Client: The target is a DUF4194 domain-containing protein from Anaerostipes. Its sequence is: MMKQRDFKISPSRGLKIQETISNELIGRYRQLLMSQLYSWFDEGDGNVVYRAVTKLLKKGVFTIVPDPKDQGRELIKAAFYSQVLDKEMLAAFWALIFLRNIKANDDVALVTHYPDKGDTCAKISAFFEDSDVETQILYCKQGFENRDYAAIQFNEPDEEEYLPDRFVIIENEEQIPHIRFSNIVAYLMVEEDGTVSVASDIRKRTDNNKKVKINEASIDAENEE

The starting nanobody is: EVQLVESGGGLVQPGGSLTLSCAASGFTLSNRINAWYRQAPGKKRELVAGIFANGDTMYADSVKGRFTISRDNAKNSVYLQMNSLRAEDTAVYYCAAFGFGDDDDDDDKDYWGQGTLVTVSS

Predicted complex (target, then binder):
């Protein structure tokens, strides 16, 4: 959600949801789980989301297919997107939902996803309205830590004040000593069902007002639902 | 007046190239999905290529690597560059702009062009 909204549903709310799905979600990420799509919107909007998806499917620019590795799940994707299931990007999107929910009551900034040629890890870049810096969500596959570091170093900002806040999804805590990315706020683990947990919260504020800090108590409360 | 107008169709030899243009008037292309469809004689209309509002593109497998869709927001136009043309590319090509809108009813409307004929023949 880009802006805080009135709780009443307006006659045109379905059109705004349809535009968000097409331009900011599937158009940007190329594929999402249907559960991720519904999780992006307010719980009471399920019927409106369903109708928006139905309209988009009729245009032929999106399709729904079963997850090839779990036929109990469905993916919505751009037409002709033929990439093998990108579990790393799907995990990164769960982490984006998680971070957005922690920042409840804030407007969500424009989400940017630009996997450049030669990108080695799945990455989501986001700007939250109350943040001075880019937030990066990075999926660091076990065994690829040095490759991913080299790619990040190539594009690193020169000035420390412009370093992005980095949330790193890991497969195993044994990776942590090998991950050399700058400005890591936390290590995250993402389960197949979309449950996100904090494996380590290693950043503390270096000044009074610039960094988001995550703790286990918040994570445990959200996971009990 | 509100319309989408295609141009650039014609007769071309196999292996040749052609650029189709689609110009919009009376509405904005850049906040819509823009797409090219084609319909060969006796066949159903099929999606060929699309471009999302964020500039990302999609292509049917039959044209991937040969066709390129692009958009010029300043000219409110979308283009289809067709290279390495084959006889099976012969079709009427249609431009479409799909409205997804916000609170404005005009933003909900889909627009289609009248079509431009491409013939690939020796």
């Amino acid at each position: 959600m880009m802006k805080q909204r009135d709780f009443k549903i307006s006659p045109s709310r379905g059109l705004k949801i349809q535009e968000t799905i097409s331009n900011e979600l599937i158009g940007r990420y190329r594929q999402l789980l249907m559960s991720q799509l519904y999780s992006w919107f307010d719980e009471g909007d399920g019927n409106v989301v369903y109708r928006a998806v139905t309209k988009l499917l009729k245009k032929g620019v999106f399709t729904i297919v079963p997850d090839p590795k779990d036929q109990g799940r469905e993916l919505i994707k751009a037409a002709f997107y033929s990439q093998v299931l990108d579990k790393e990007m799907l995990a990164a999107f769960w982490a984006l939902i998680f971070l957005r929910n922690i920042k409840a009551n804030d407007d969500v900034a424009l989400v940017t996803h630009y996997p450049d040629k030669g990108d080695t890890c799945a990455k989501i870049s986001a700007f939250f309205e109350d943040s001075d810096v880019e937030t990066q969500i990075l999926y660091c596959k076990q065994g690829f830590e040095n490759r991913d570091y080299a790619a990040i170093q190539f594009n690193e900002p020169d000035e420390e004040e412009y370093l992005p806040d980095r949330f790193v999804i890991i497969e195993n805590e044994e990776q942590i000593p090998h991950i050399r990315f700058s400005n890591i706020v936390a290590y995250l683990m993402v389960e197949e069902d979309g449950t996100v947990s904090v494996a380590s919260d290693i950043r503390k504020r270096t000044d009074n007002n610039k960094k988001v800090k995550i703790n286990e108590a918040s994570i445990d409360a959200e996971n009990e639902e | 007046e509100v319309q989408l107008v295609e141009s650039g169709g014609g007769l071309v030899q196999p292996g040749g190239s052609l650029t189709l243009s689609c110009a919009a008037s009376g509405f904005t292309l850049s906040n819509r999905i823009n797409a090219w469809y084609r319909q060969a004689p006796g066949k159903k209309r099929e999606l060929v290529a699309g471009i999302f509002a964020n500039g990302d593109t999609m292509y049917a497998d039959s044209v991937k690597g040969r066709f390129t869709i692009s958009r010029d927001n300043a000219k409110n136009s979308v283009y289809l560059q067709m290279n390495s043309l084959r006889a099976e590319d012969t079709a009427v090509y249609y431009c479409a702009a799909f409205g997804f809108g916000d609170d404005d009813d005009d933003d909900d409307k889909d627009y289609w062009g009248q079509g431009t004929l491409v013939t690939v023949s020796s």

Where does it sit?

Consultant: On a patch of helices, loops and strands that mixes hydrophobic and charged side chains. All structures and binding effects here are predictions, and nothing is measured. Numbering is sequential along each chain, with no antibody scheme.

The binder's Ile33, Phe52, Met58 and Phe98 cover a hydrophobic surface around the target's Val61 and Phe62, while framework residues Leu47 and Ala60 rest against target Phe80.

Client: Take Asp56→Gln with Thr57→Glu, in CDR2. Asp56 forms a salt bridge with target Arg30, and Thr57 has no lasting contact.

Consultant: Predicted affinity is about unchanged, so the starting design remains the current lead. Gln56 only grazes target Gly27, which suggests the salt bridge contributes little overall.

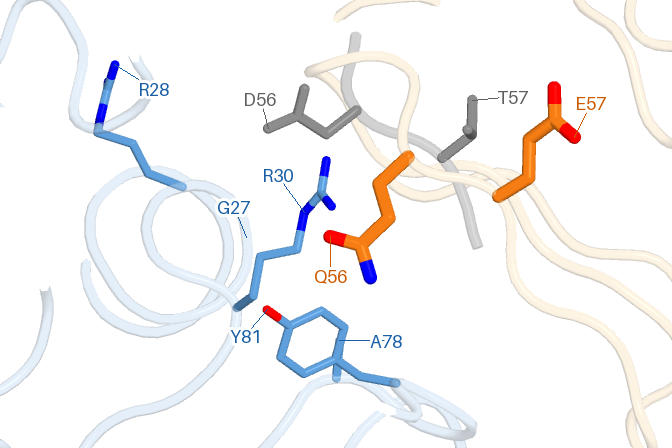
Asp56→Gln and Thr57→Glu near target Gly27 and Arg30, with old side chains gray, new ones orange and target residues blue. Here and below, any dashes link polar atoms that lie close in one sampled model; the description keeps to bonds found in a majority of the models.

Client: What about Phe52→Trp in CDR2, with Gly99→Tyr and Asp108→Met in CDR3? Phe52 lies against target Gly27, Phe62 and Ala78. Gly99 brushes target Gln18 and Lys59, and Asp108 has no regular partner.

Consultant: This mutant ranks lower and cannot be placed reliably on the target. Either larger side chain might crowd the interface, but the three effects cannot be separated.

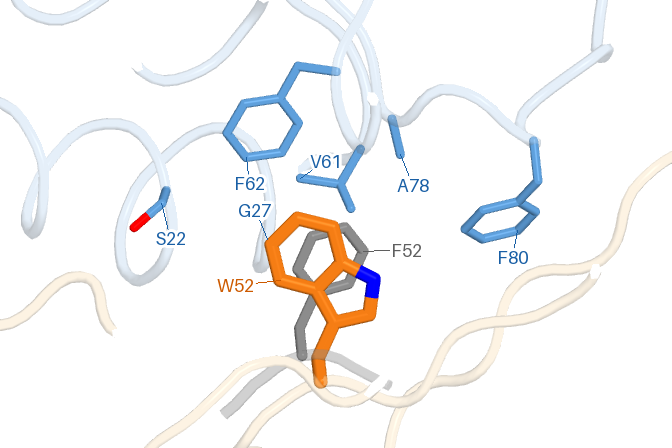
Phe52→Trp beside target Gly27, Phe62 and Ala78.

Client: And Phe52→Asn with Asp110→Gln? In CDR3, Asp110 pairs with target Lys59.

Consultant: It comes out behind in the prediction, with an uncertain binding position. Losing the aromatic packing, the charge pair or both could explain that.

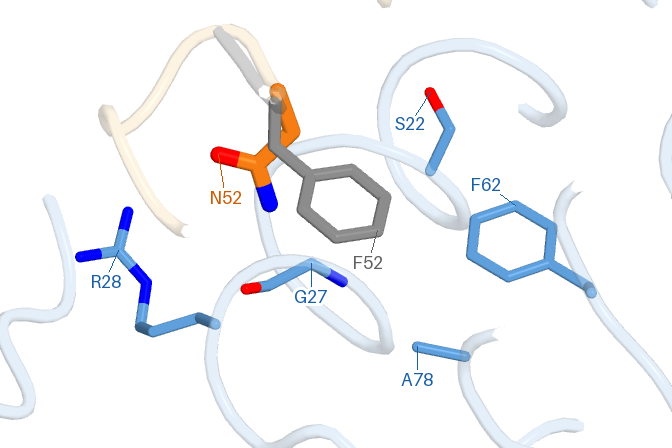
Phe52→Asn, overlaid on the earlier pose, near target Gly27, Phe62 and Ala78.

Client: How does Met58→Gln fare alone? This CDR2 methionine contacts target Val61 and Ala79.

Consultant: It is predicted to be damaging, and no dependable pose emerges. Glutamine is similar in length, so its polar amide is probably a poor match for this hydrophobic surface.

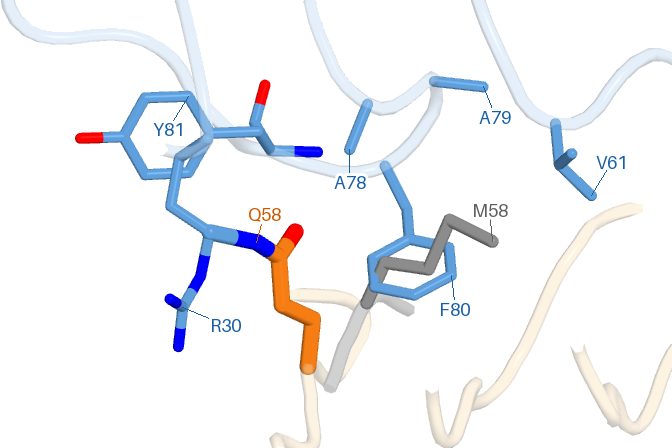
Met58→Gln beside target Val61, Ala79 and Phe80.

Client: Consider Asp56→Lys, Tyr59→Arg and Asp102→Asn. Asp56 has its bridge to target Arg30, Tyr59 skims target Phe80, and Asp102 in CDR3 lightly touches target Leu15 and Lys16.

Consultant: They are predicted to be tolerated, with no gain, so the current lead stays. Lys56 lies against target Arg28, and Asn102 has no consistent contact. Even a charge reversal is accommodated here, again suggesting the bridge is dispensable.

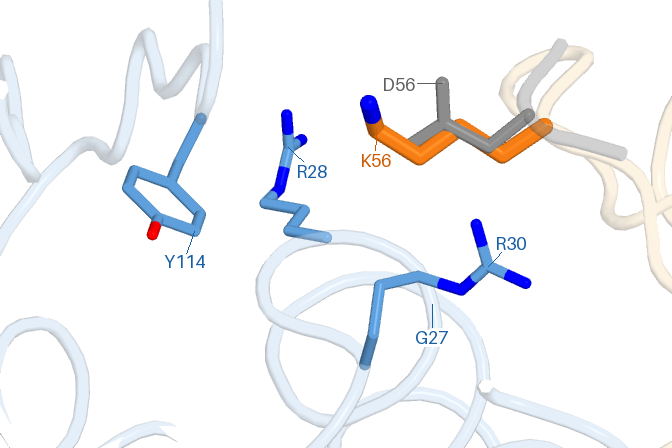
Asp56→Lys near target Gly27, Arg28 and Arg30.

Client: What of Ile33→His with Asp102→Phe? Ile33, in CDR1, touches target Ser22, Val61 and Phe62, while Asp102 has only those glancing contacts.

Consultant: Predicted affinity falls, and the pose is too uncertain to read. A polar ring may fit poorly where isoleucine packs, though Phe102 could also be responsible.

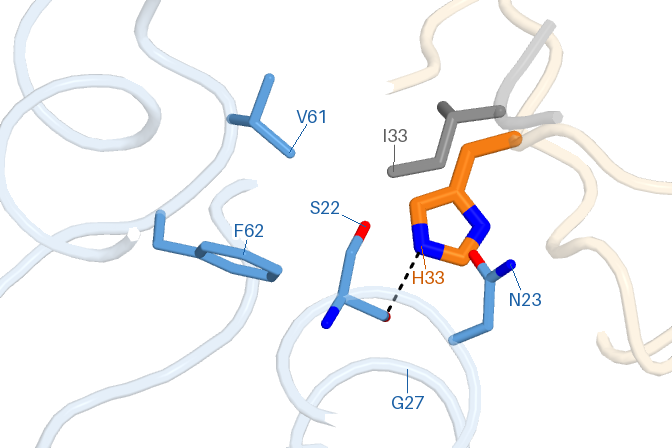
Ile33→His beside target Ser22, Val61 and Phe62.

Client: And Ile33→Pro with Asp103→Gly? Asp103, in CDR3, has no stable contact.

Consultant: The pair is computed to be unfavorable, again without a trustworthy pose. Proline may distort CDR1 and glycine may loosen CDR3, but neither is tested alone.

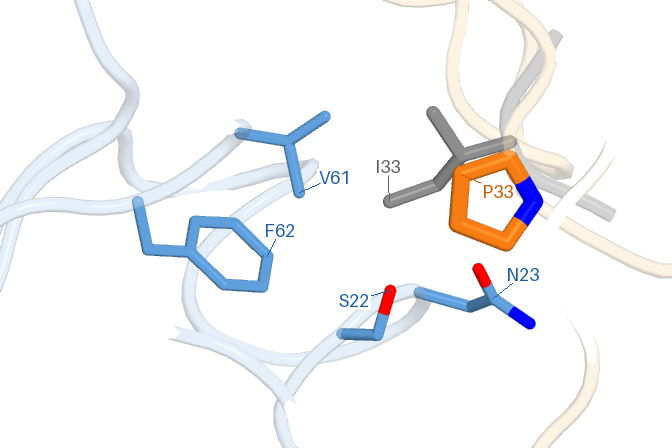
Ile33→Pro near target Ser22, Val61 and Phe62.

Client: What happens with Asp56→Tyr and Phe100→Val? Asp56 pairs with target Arg30, and Phe100 in CDR3 covers target Gln18, Glu19, Ser22 and Leu56.

Consultant: This mutant ranks higher and becomes the current lead. Tyr56 rests against Arg30, and Val100 touches Glu19, their backbones sharing a hydrogen bond. The binder's Asp103 and Asp108 gain salt bridges to target Lys55. A ring offers arginine a broad packing surface, which may help, though this comparison cannot divide the credit.

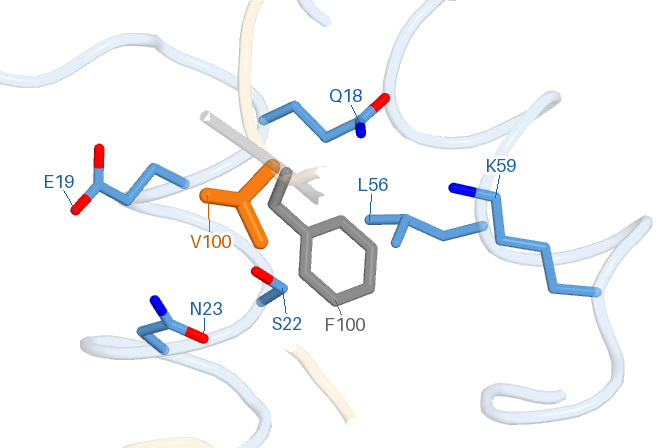
Phe100→Val beside target Gln18, Glu19, Ser22 and Leu56.

Client: On that background, what does Met58→Val do? Methionine still reaches target Val61 and Ala79.

Consultant: Predicted affinity falls. Val58 merely brushes target Ala78, Ala79 and Phe80, and the binder's Phe98 loses contact with Val61. Together with the glutamine result, this suggests position 58 needs both reach and hydrophobicity.

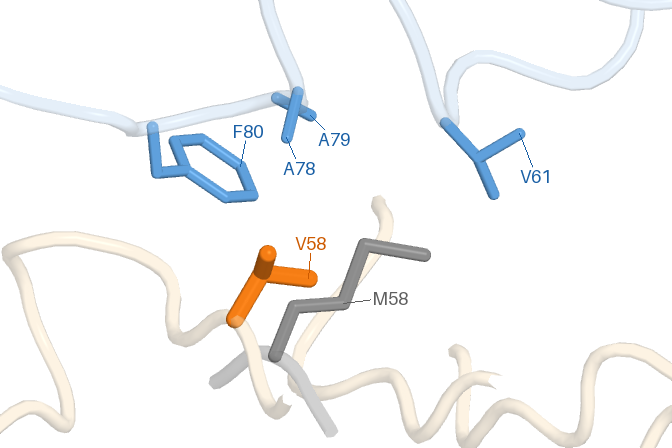
Met58→Val near target Val61, Ala78, Ala79 and Phe80.

Client: Take Ile33→Thr, Ala53→Trp and Asp110→Trp. On the target, Ile33 contacts Ser22 and Val61, Ala53 in CDR2 meets Asn23, and Asp110 bridges to Lys59.

Consultant: That comes out far behind in the prediction, with no reliable placement. Reduced hydrophobic packing, crowding by two tryptophans and the missing charge are all plausible causes.

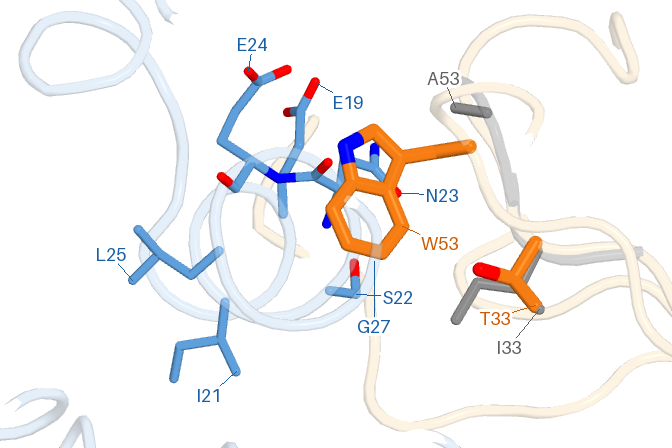
Ala53→Trp and Ile33→Thr, overlaid on the earlier pose, near target Ser22 and Asn23.

Client: What about Val100→Phe alone? Valine has its packing and backbone bond with target Glu19.

Consultant: Predicted affinity rises, making this the current lead. Phe100 spreads across target Gln18, Glu19 and Ser22, which may outweigh the loss of the binder's Asp108 bridge to target Lys55. Only Tyr56 now differs from the start, so the earlier gain can be traced to it.

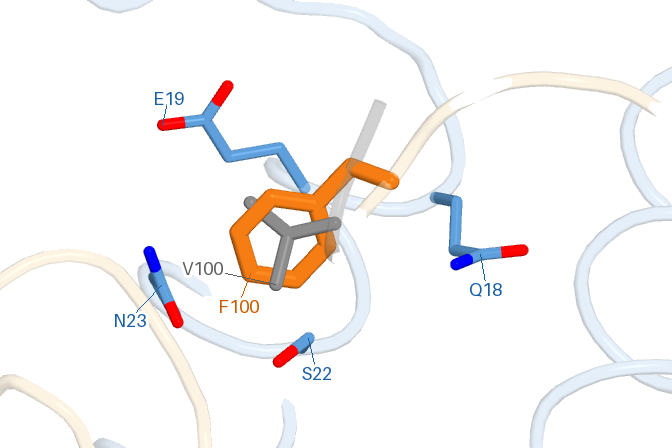
Val100→Phe beside target Gln18, Glu19 and Ser22.

Client: Now combine Asn34→Leu, Phe98→Leu and Phe100→Val. Asn34, in CDR1, has no persistent target contact. Phe98, in CDR3, lies on target Lys59 and Val61, and Phe100 has the contacts just described.

Consultant: The combination is predicted to be advantageous and becomes the current lead. Leu98 keeps both partners, Leu34 still has none, and Val100 regains its backbone bond. The binder's Asn31 also gains a hydrogen bond to target Glu19. Since valine alone ranks below phenylalanine, one or both leucines probably supply the benefit, perhaps by changing how the loops settle.

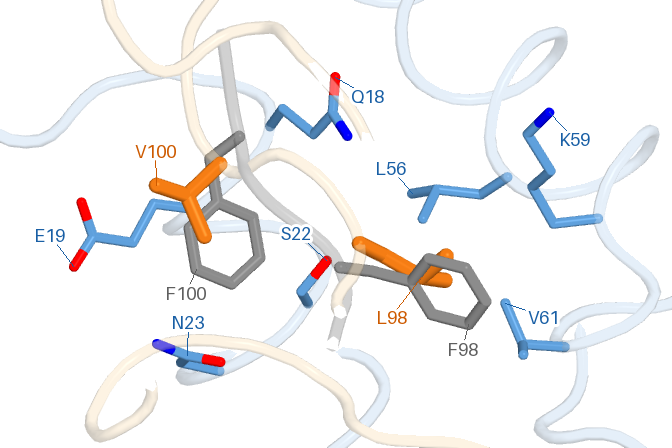
Phe100→Val and Phe98→Leu near target Glu19, Lys59 and Val61.

Client: And Tyr56→Asp with Val100→Phe? Tyr56 now touches target Arg30 and Ala78, and Val100 holds target Glu19.

Consultant: This mutant ranks far lower. The Arg30 salt bridge and phenylalanine's broad packing return, but the binder's Met58 loses target Ala78, and its Asp102 loses contacts with target Lys16 and Ile17. Removing tyrosine is the likelier cause, although Phe100 may also suit this background less well.

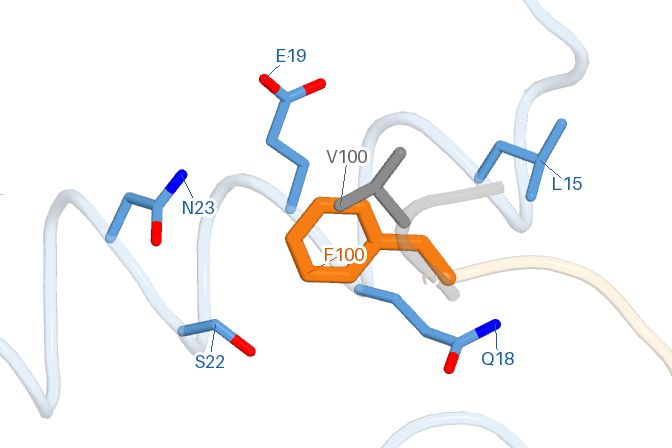
Val100→Phe near target Leu15, Gln18, Glu19 and Ser22.

Client: How about Asn54→Ser with Gly101→Gln? Asn54, in CDR2, hydrogen-bonds to the backbone of target Gly27. Gly101, in CDR3, grazes target Lys16, Gln18 and Lys55.

Consultant: Predicted affinity falls sharply. Ser54 keeps the bond and Gln101 meets Lys16, but the binder's Asp102 loses contacts with target Ile17 and Gln18. Glycine may permit a loop shape that glutamine disfavors, though serine cannot be cleared.

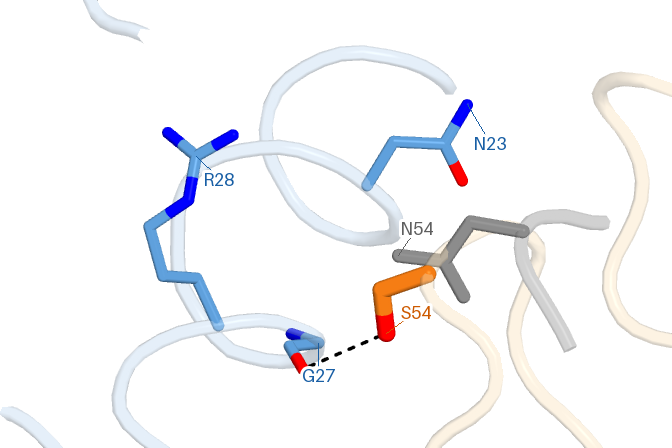
Asn54→Ser beside target Asn23, Gly27 and Arg28.

Client: What does Asp108→Glu do? In the current lead, Asp108 forms a salt bridge with target Lys55.

Consultant: It ranks about the same and is not carried forward. Glutamate keeps the bridge, so the exact length seems unimportant here.

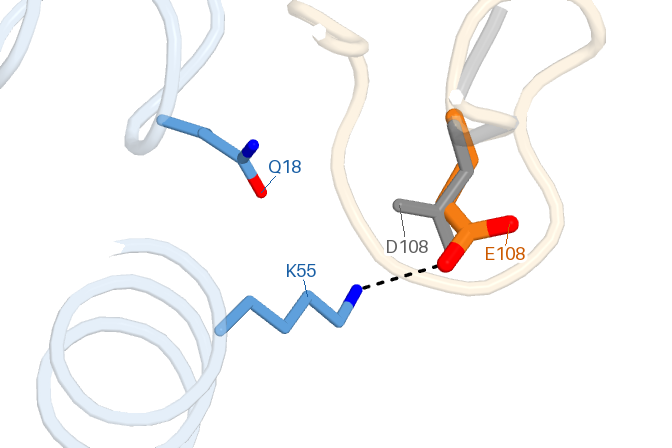
Asp108→Glu near target Gln18 and Lys55.

Client: And Asp107→Ile? This CDR3 aspartate pairs with target Lys16.

Consultant: It is computed to be strongly unfavorable. Ile107 finds no steady partner, and the binder's Asn31, Leu98 and Asp102 lose contacts with target Glu19, Val61 and Val48, respectively. The charge pair may anchor the loop and so support the wider interface.

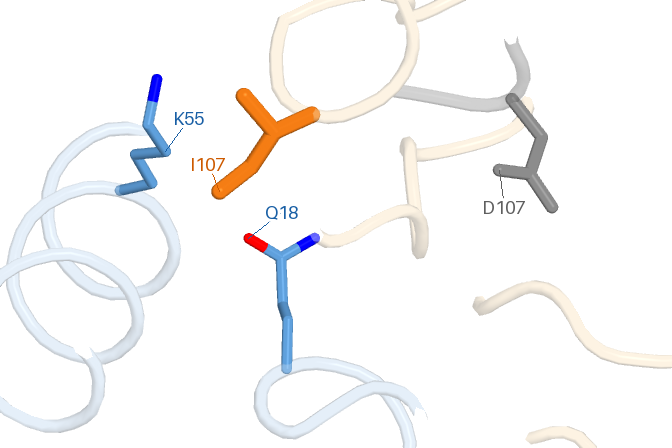
Asp107→Ile, with the old binder overlaid on the new pose, and target Gln18 and Lys55.

Client: Which design is best overall?

Consultant: The one carrying Asn34→Leu, Asp56→Tyr, Phe98→Leu and Phe100→Val. It ranks far higher than the start, and its interface is predicted with confidence. Its sequence is: EVQLVESGGGLVQPGGSLTLSCAASGFTLSNRILAWYRQAPGKKRELVAGIFANGYTMYADSVKGRFTISRDNAKNSVYLQMNSLRAEDTAVYYCAALGVGDDDDDDDKDYWGQGTLVTVSS

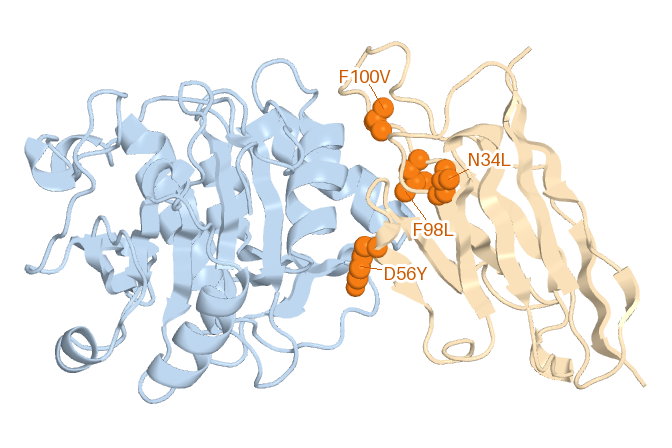
The final complex, with the target pale blue, the binder pale orange and side chains that differ from the start as orange spheres.

Client: So what does this target want from a binder?

Consultant: The predictions favor a hydrophobic center over the target's Val61, Phe62 and Ala78 to Phe80. The binder supplies it with long, nonpolar Met58, aromatic Phe52, and aliphatic Ile33 and Leu98, although only position 58 is tested alone. At binder position 56, they prefer tyrosine against target Arg30 to a salt bridge. Position 100 can hold phenylalanine or valine, with phenylalanine ahead in the only direct comparison.

Around that center, they favor an acidic CDR3 facing the target's Lys16, Arg51, Lys55 and Lys59. The evidence is clearest for the binder's Asp107, while position 108 accepts either acid.

They argue against shortening Met58, making it polar or replacing Asp107 with a hydrophobic residue. More tentatively, because the mutations come in groups, they discourage polar residues or proline at binder position 33, replacing Phe52 or Asp110, and adding bulk at Ala53, Gly99 or Gly101.